Nanobody mutations at the surface of an antibiotic biosynthesis monooxygenase

The surface this nanobody covers is made mostly of loops, including a stretch rich in glycine, proline and serine near the N-terminus, with parts of helices and strands alongside. It belongs to the target, an antibiotic biosynthesis monooxygenase from Micrococcales. Every structure and effect on binding here is a computed estimate, presumably sensible but never measured.

Target sequence: MFARVSTYQPGPGSSGAPTDDTVSRVLQLPGCLGIYYLLGKDNKSLSISLWEDQEALAGSEEAATKIRTETSAEQHMQILGVEEYEVLTRQLKG

Starting nanobody: QVQLVESGGGLVQAGGSLRLSCAASRRTDDILIMAWFRQAPGKEREFVAKILWALGGTTYGDSVKGRFTISRDKGKNTVYLQMDSLKPEDTAVYYCAAVRPFGGGSVEEYYDYWGQGTQVTVSS

Predicted starting complex, target first:
């Protein structure tokens, strides 16, 4: 399991929340397992997309970049960084 | 449905203070963000302040930074805007707005709910 972590600076008036269309576009990408959107106290936001394997992560790069660029422009957000991770463990209580 | 009701607007002299309130309906347990916007006659709507409901982080528009303070009372499902050192340029209709998780996201500036507004008038 792999993750792509994107960090954003929403403009002052932007909620930083994704639209339903943005979420649907990511979830439709091959091998996408899910996505989290996070808001921090310092007016920074973060997305964490999860991918079945390294091939799915790599194969999604171009489409994910297009989605991120388009939605950030629409929402007046700066893209601060994009990083990729291997998930070492995932355990949810319940 | 969340309903947002603003109150506390009125007429005040320059240099004075007002406190606005925005009460949310009983379905507020899942609000992520509450915000204040304003619109003066003939101008575009302007961002004033926002607060993250759970974590309490705040952001202010440049024109009000240092004069206005946003706060919340989670027990009352209410957000406040303390407006100090008021100027004639602060004259506007002030709107409360909110973002919810998991269902919103196709509304103006990606805020799901908007109040009807309260008039603030600052006289010279």
């Amino acid at each position: 399991m792999f993750a792509r972590v994107s960090t954003y600076q929403p403009g002052p008036g932007s909620s930083g929340a994704p639209t339903d269309d943005t979420v649907s576009r990511v979830l439709q990408l091959p091998g996408c397992l899910g996505i989290y959107y996070l808001l921090g106290k310092d007016n920074k936001s973060l997305s964490i997309s999860l991918w079945e394997d390294q091939e799915a992560l790599a194969g999604s790069e171009e489409a994910a970049t297009k989605i991120r660029t388009e939605t950030s422009a629409e929402q007046h957000m700066q893209i601060l960084g994009v990083e990729e991770y291997e998930v070492l463990t995932r355990q949810l209580k319940g | 449905q969340v309903q947002l009701v603003e109150s506390g607007g009125g007429l005040v002299q320059a240099g004075g203070s007002l406190r606005l309130s925005c009460a949310a309906s009983r379905r507020t347990d899942d609000i992520l963000i509450m915000a204040w916007f304003r619109q003066a006659p003939g101008k575009e709507r302007e961002f004033v302040a926002k607060i993250l409901w759970a974590l309490g982080g705040t952001t202010y528009g440049d024109s009000v930074k240092g004069r206005f303070t946003i706060s919340r009372d989670k027990g009352k499902n209410t957000v406040y805007l303390q407006m100090d050192s008021l100027k004639p340029e602060d004259t506007a209709v002030y709107y409360c707005a909110a973002v919810r998780p998991f269902g919103g996201g196709s509304v103006e500036e990606y805020y799901d709910y908007w109040g009807q507004g309260t008039q603030v008038t600052v006289s010279s």

Residues are numbered sequentially along each chain, without an antibody numbering scheme. At the start, the binder's three recognition loops, CDR1 to CDR3, and its framework residue F47 gather around target residues P12 to S15, with further contacts to target T19, L39, K41, N43 and Q75. Each candidate is made from, and compared with, the best design so far, called the incumbent.

What happens when D30N in CDR1 is combined with L55G in CDR2?

Prediction: The pair is predicted to destabilize the complex and is dropped. Binder D30 has no consistent partner, while L55 rests against target K41. The candidate cannot be placed reliably on the target. Losing the leucine side chain is a plausible cause, but the two mutations are not tested separately.

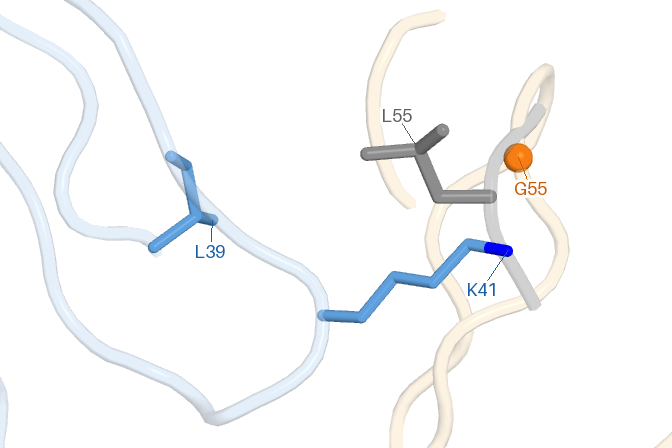
L55G beside target L39 and K41, with the old side chain gray, the new residue orange and the target's residues blue. Only one of the repeated predictions is pictured each time, with dashes for its possible hydrogen bonds; the discussion ignores those that don't recur across predictions.

How does V99A in CDR3 affect binding?

Prediction: Predicted binding is stronger, and this candidate becomes the incumbent. Valine grazes target S15 and A17, whereas alanine grazes only S15. Elsewhere, binder L32 gains packing against target L39, so the smaller side chain may help indirectly by letting CDR1 settle.

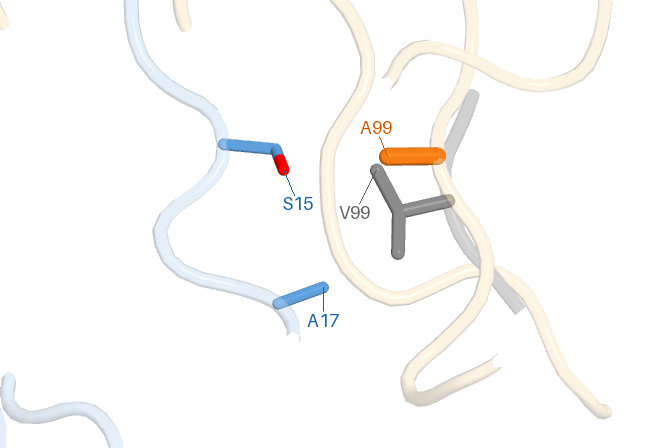
V99A with target S15 and A17.

What follows from V107I and Y110K, both in CDR3?

Prediction: The pair is predicted to be beneficial, and both mutations are carried forward. Binder Y110 lies against target T19, E74 and Q75 and hydrogen-bonds to E74. Lysine packs against target A17 instead, keeping the hydrogen bond from its backbone to S15. The new I107 brushes target T19 and Q75, where valine has no lasting contact. Hydrogen bonds from binder G103 to target D20 and from binder E109 to target S14 disappear. These contacts do not readily explain the gain, and neither mutation can claim it alone.

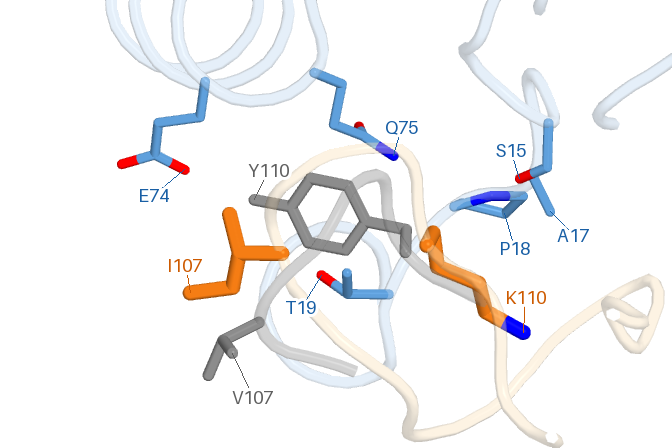
Y110K and V107I among target S15, A17, T19, E74 and Q75.

What is the effect of F102Q together with Y111D in CDR3?

Prediction: The predicted effect is strongly negative, and the incumbent stays. Binder F102 covers D20 and V23 on a target helix, while Y111 leans on target S15 and hydrogen-bonds to the backbone of G13. With smaller polar side chains in their place, no trustworthy binding arrangement emerges. Either ring, or both, may be needed to seat CDR3.

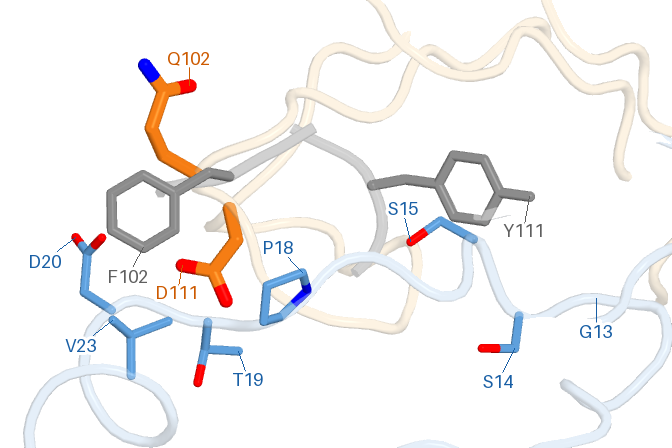
F102Q and Y111D, overlaid on the earlier pose, near target G13, S15, D20 and V23.

How does the complex respond to E109L in CDR3?

Prediction: The mutation is predicted to be neutral and is not adopted. Leucine loses glutamate's hydrogen bond to target H76, but still packs against G13, S14 and H76, and its backbone still bonds to S15. Binder F102 also gains contact with target T19. The backbone at position 109 appears to matter more than the charge.

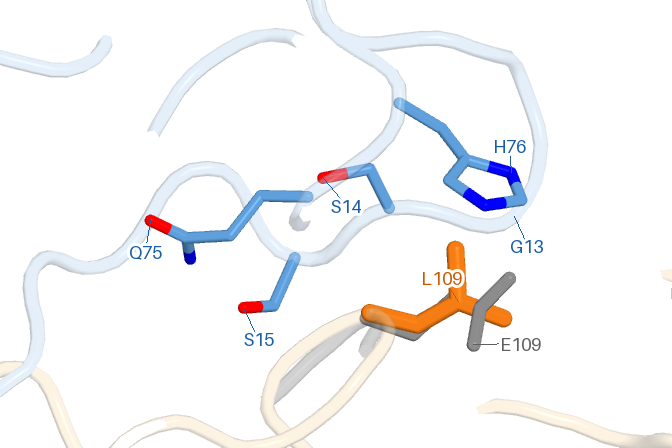
E109L with target G13, S14, S15 and H76.

What does Y111V in CDR3 do?

Prediction: It is predicted to destabilize the complex greatly and is discarded. Valine has neither tyrosine's broad ring to lay against target S15 nor its hydroxyl for reaching the backbone of G13, and the binder's placement becomes uncertain. This single mutation suggests that a small hydrophobic side chain cannot do the tyrosine's job.

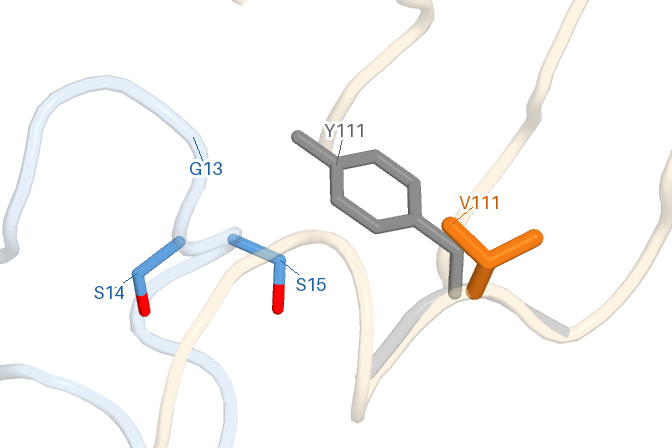
Y111V, overlaid on the earlier pose, beside target G13, S14 and S15.

How does a candidate with G104E and E109Y in CDR3 fare?

Prediction: Predicted binding is weaker, so neither mutation is kept. Binder G104 skims target D20, and glutamate skims T19 as well. Tyrosine at 109 retains the old contacts apart from the hydrogen bond to target H76. Binder G103 gains a backbone hydrogen bond with target D20, and K110 gains packing against target T19. Since E109L gives up the same H76 bond without penalty, the contacts leave the decline unexplained.

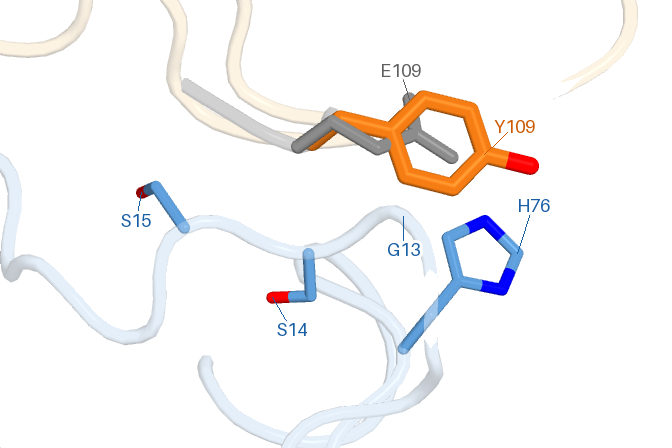
E109Y with target G13, S14, S15 and H76.

What happens with F102P in CDR3?

Prediction: The mutation is predicted to be highly deleterious, and phenylalanine stays. The ring that covers target D20 and V23 is gone, and the candidate has no dependable bound position. Proline both offers less surface and restricts the backbone, so lost packing and a reshaped loop are each possible causes.

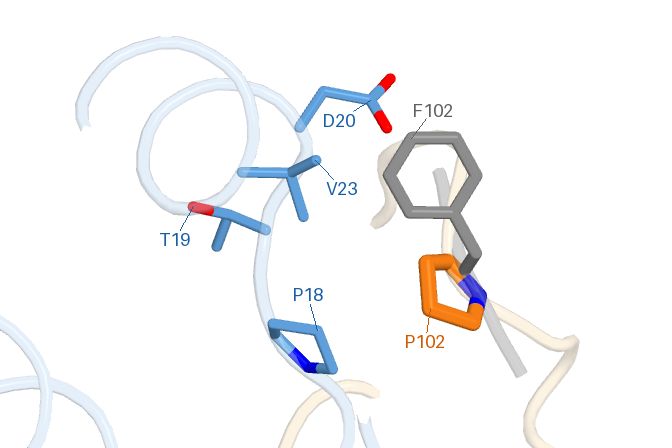
F102P near target P18, T19, D20 and V23.

What is the effect of K50S in CDR2?

Prediction: Predicted binding is much weaker, and the incumbent is unchanged. Binder K50 packs against target P12 and hydrogen-bonds to N43 and to the backbone of P12 and S14. The serine candidate yields no convincing complex. Serine is probably too short to bridge the target's loop and strand as lysine does.

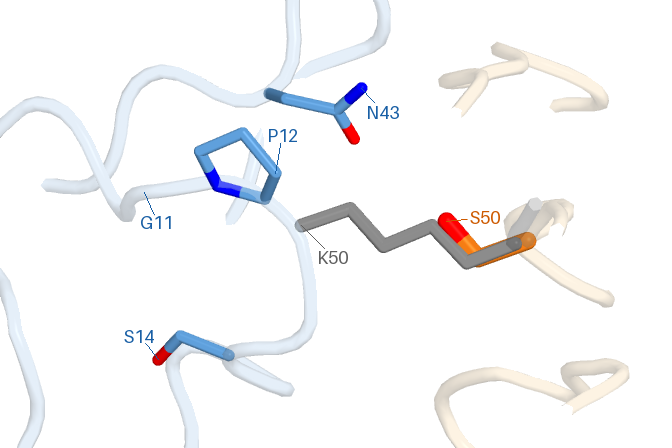
K50S with target G11, P12, S14 and N43.

How does I33L in CDR1 change the picture?

Prediction: It is predicted to stabilize the complex and joins V99A, V107I and Y110K in the incumbent. Both isoleucine and leucine sit against target S15, so no new partner accounts for the gain. Moving the side-chain branch farther from the backbone may simply give a better fit.

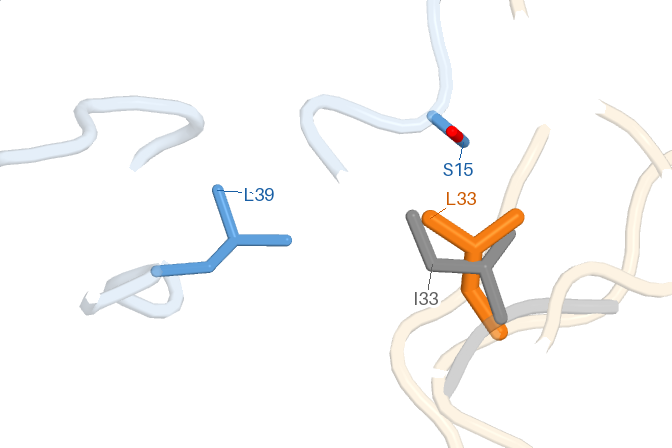
I33L beside target S15 and L39.

What about L32E, next door in CDR1?

Prediction: The predicted effect is large and negative, so leucine is retained. Binder L32 makes hydrophobic contact with target L39, whereas glutamate finds no steady partner. Binder F102 also leaves target D20 and V23, although K50 gains packing against target P12 and the G103 backbone bonds to D20. A charged group probably suits L39 poorly, and the disturbance seems to spread to CDR3.

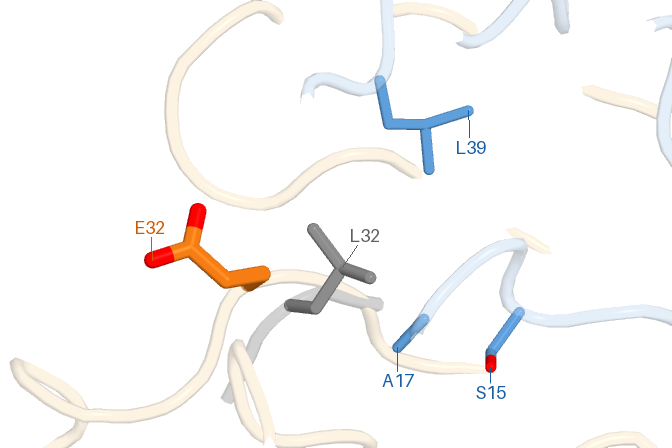
L32E with target S15, A17 and L39.

What follows from G103R in CDR3?

Prediction: It is predicted to destabilize the complex severely and is set aside. Glycine lies in light contact with target P18, T19 and D20, and with arginine the binder has no well-defined placement. There may be no room for a long side chain, or the loop may need glycine's backbone freedom.

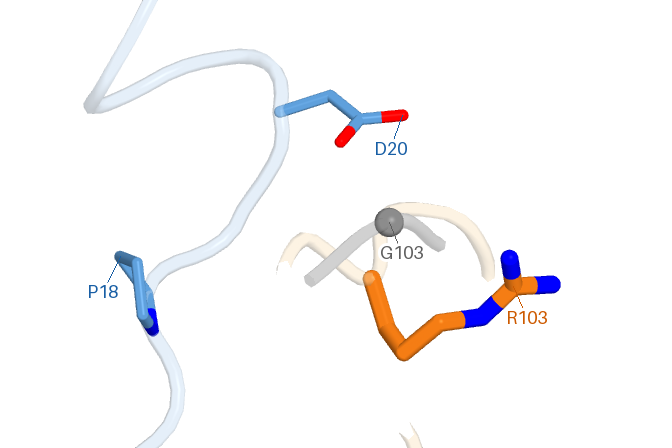
G103R near target P18 and D20.

How does K50Y in CDR2 fare alongside E109N in CDR3?

Prediction: Predicted binding is far weaker, and both mutations are dropped. Tyrosine packs against target N43 and keeps a hydrogen bond to it, but loses lysine's bonds to the P12 and S14 backbone. Asparagine holds on to target G13, S14 and S15 but lets go of H76. Packing of binder T59 against target P12 and of binder E108 against H76 also vanishes. Either mutation could contribute.

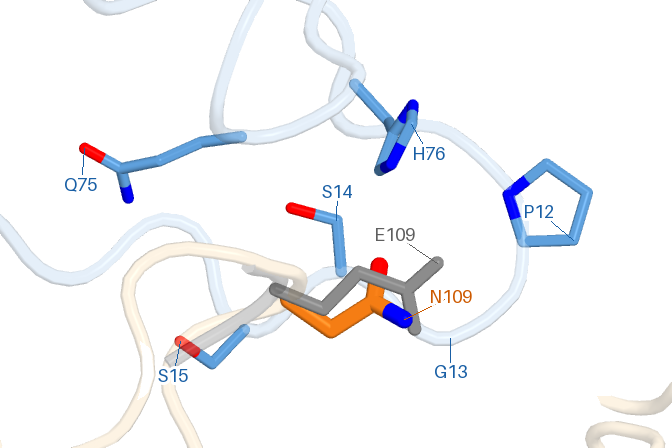
E109N among target P12, G13, S14, S15 and H76.

What does G57S in CDR2 do?

Prediction: It is predicted to be deleterious, and glycine stays. Glycine only brushes target K41, while serine packs against it and hydrogen-bonds to its backbone. Binder G103 also gains backbone hydrogen bonds with target P18 and D20. The contacts do not explain the loss, a reminder that added interactions need not make a better design.

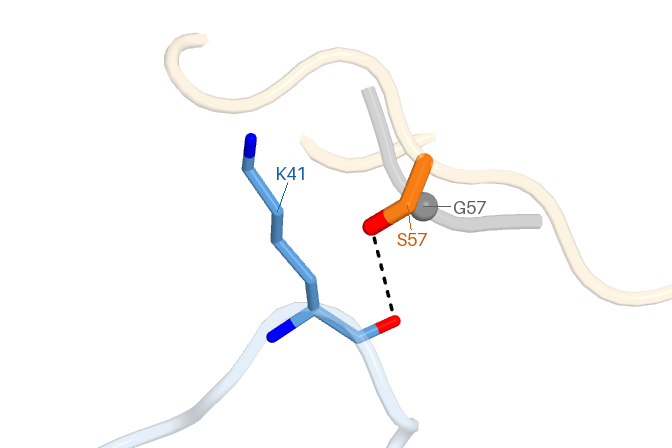
G57S beside target K41.

What is the effect of L55K in CDR2?

Prediction: The predicted effect is strongly negative, and the incumbent stands. Leucine rests on target G40 and K41. With lysine, the binder docks differently, and the new side chain forms salt bridges with the target's D53 and E55 and packs against the latter. A positive charge may be unwelcome beside target K41, and the new pairing apparently does not compensate.

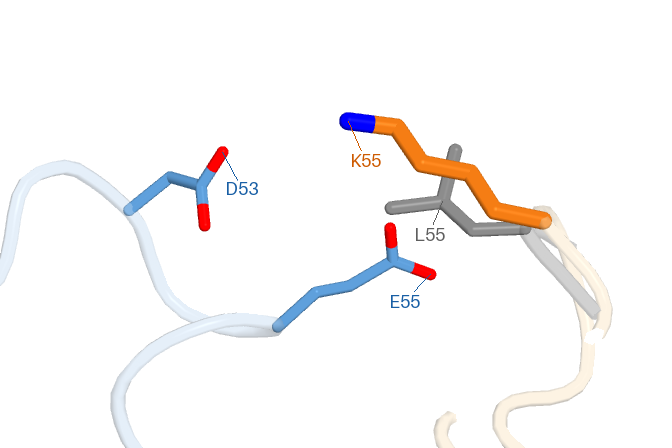
L55K with target D53 and E55, the old binder overlaid on the new pose.

What happens with K50Y on its own?

Prediction: It is predicted to be highly deleterious and is not kept. The incumbent's lysine links target P12, S14 and N43, whereas this candidate has no reliable docking position. K50Y is thus enough for a large predicted loss without E109N. Since both small serine and bulky tyrosine fail, the site seems to favor lysine's flexible reach and charged amino group.

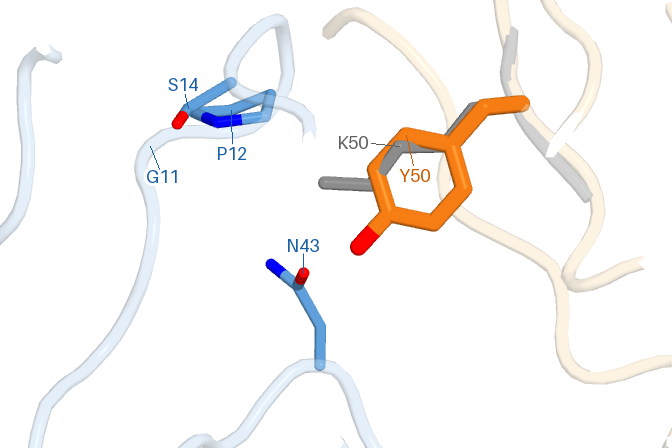
K50Y, overlaid on the earlier pose, with target G11, P12, S14 and N43.

How does the complex respond to P101Q with Y111V in CDR3?

Prediction: Predicted binding is much weaker, and the pair is discarded. In the incumbent, P101 lightly meets target A17 and P18, and Y111 engages target G13 and S15. The candidate cannot be positioned with confidence. Y111V is already very damaging alone in an earlier incumbent, so this says little about P101Q.

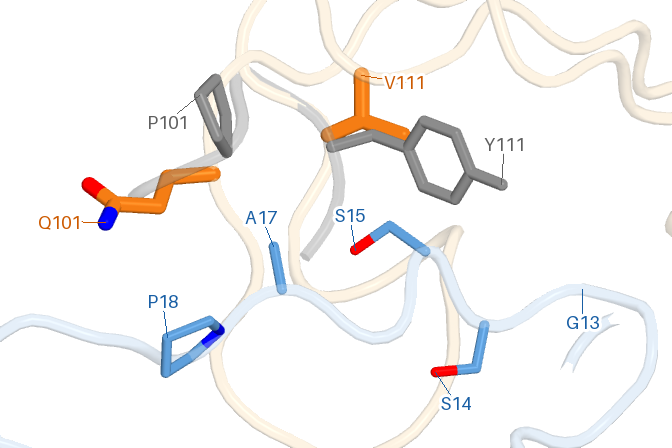
Y111V and P101Q, overlaid on the earlier pose, near target G13, S15, A17 and P18.

The best design overall carries I33L, V99A, V107I and Y110K. Its predicted binding is much stronger than that of the starting nanobody, and its interface is modelled with moderate confidence.

Final nanobody: QVQLVESGGGLVQAGGSLRLSCAASRRTDDILLMAWFRQAPGKEREFVAKILWALGGTTYGDSVKGRFTISRDKGKNTVYLQMDSLKPEDTAVYYCAAARPFGGGSIEEKYDYWGQGTQVTVSS

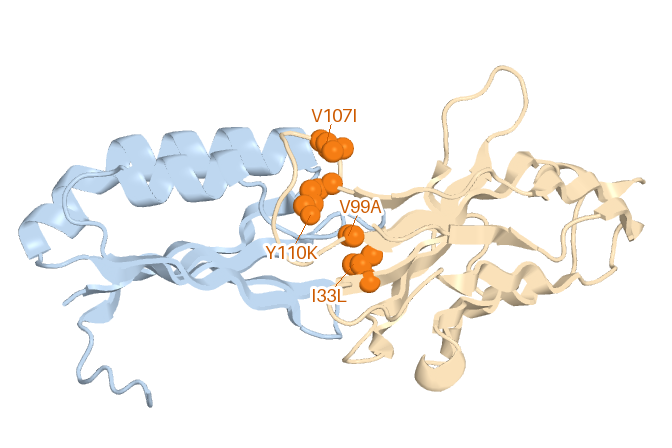
The whole final complex, with the target pale blue, the binder pale orange and the side chains that differ from the start as orange spheres.

The predictions favor a binder that grips the target loop from P12 to S15 through hydrogen bonds, many involving backbone. On the binder, that means lysine at 50, tyrosine at 111 and the main chain of 109 and 110, supported by packing from F47 and T59. Position 109 accepts leucine about as well as glutamate. Around this center, they favor hydrophobic side chains: leucine at 32 against target L39, leucine at 33 against S15, leucine at 55 against G40 and K41, and phenylalanine at 102 against D20 and V23. Small residues are preferred at binder positions 57, 99 and 103, and I107 and K110 are favored as a pair.

The predictions argue against a charge in place of binder L32 or L55, against replacing K50 or the rings at 102 and 111, and against bulk at G103. The improvements here come while the hold on the target loop is preserved, and an extra hydrogen bond or salt bridge is not in itself a sign of stronger predicted binding.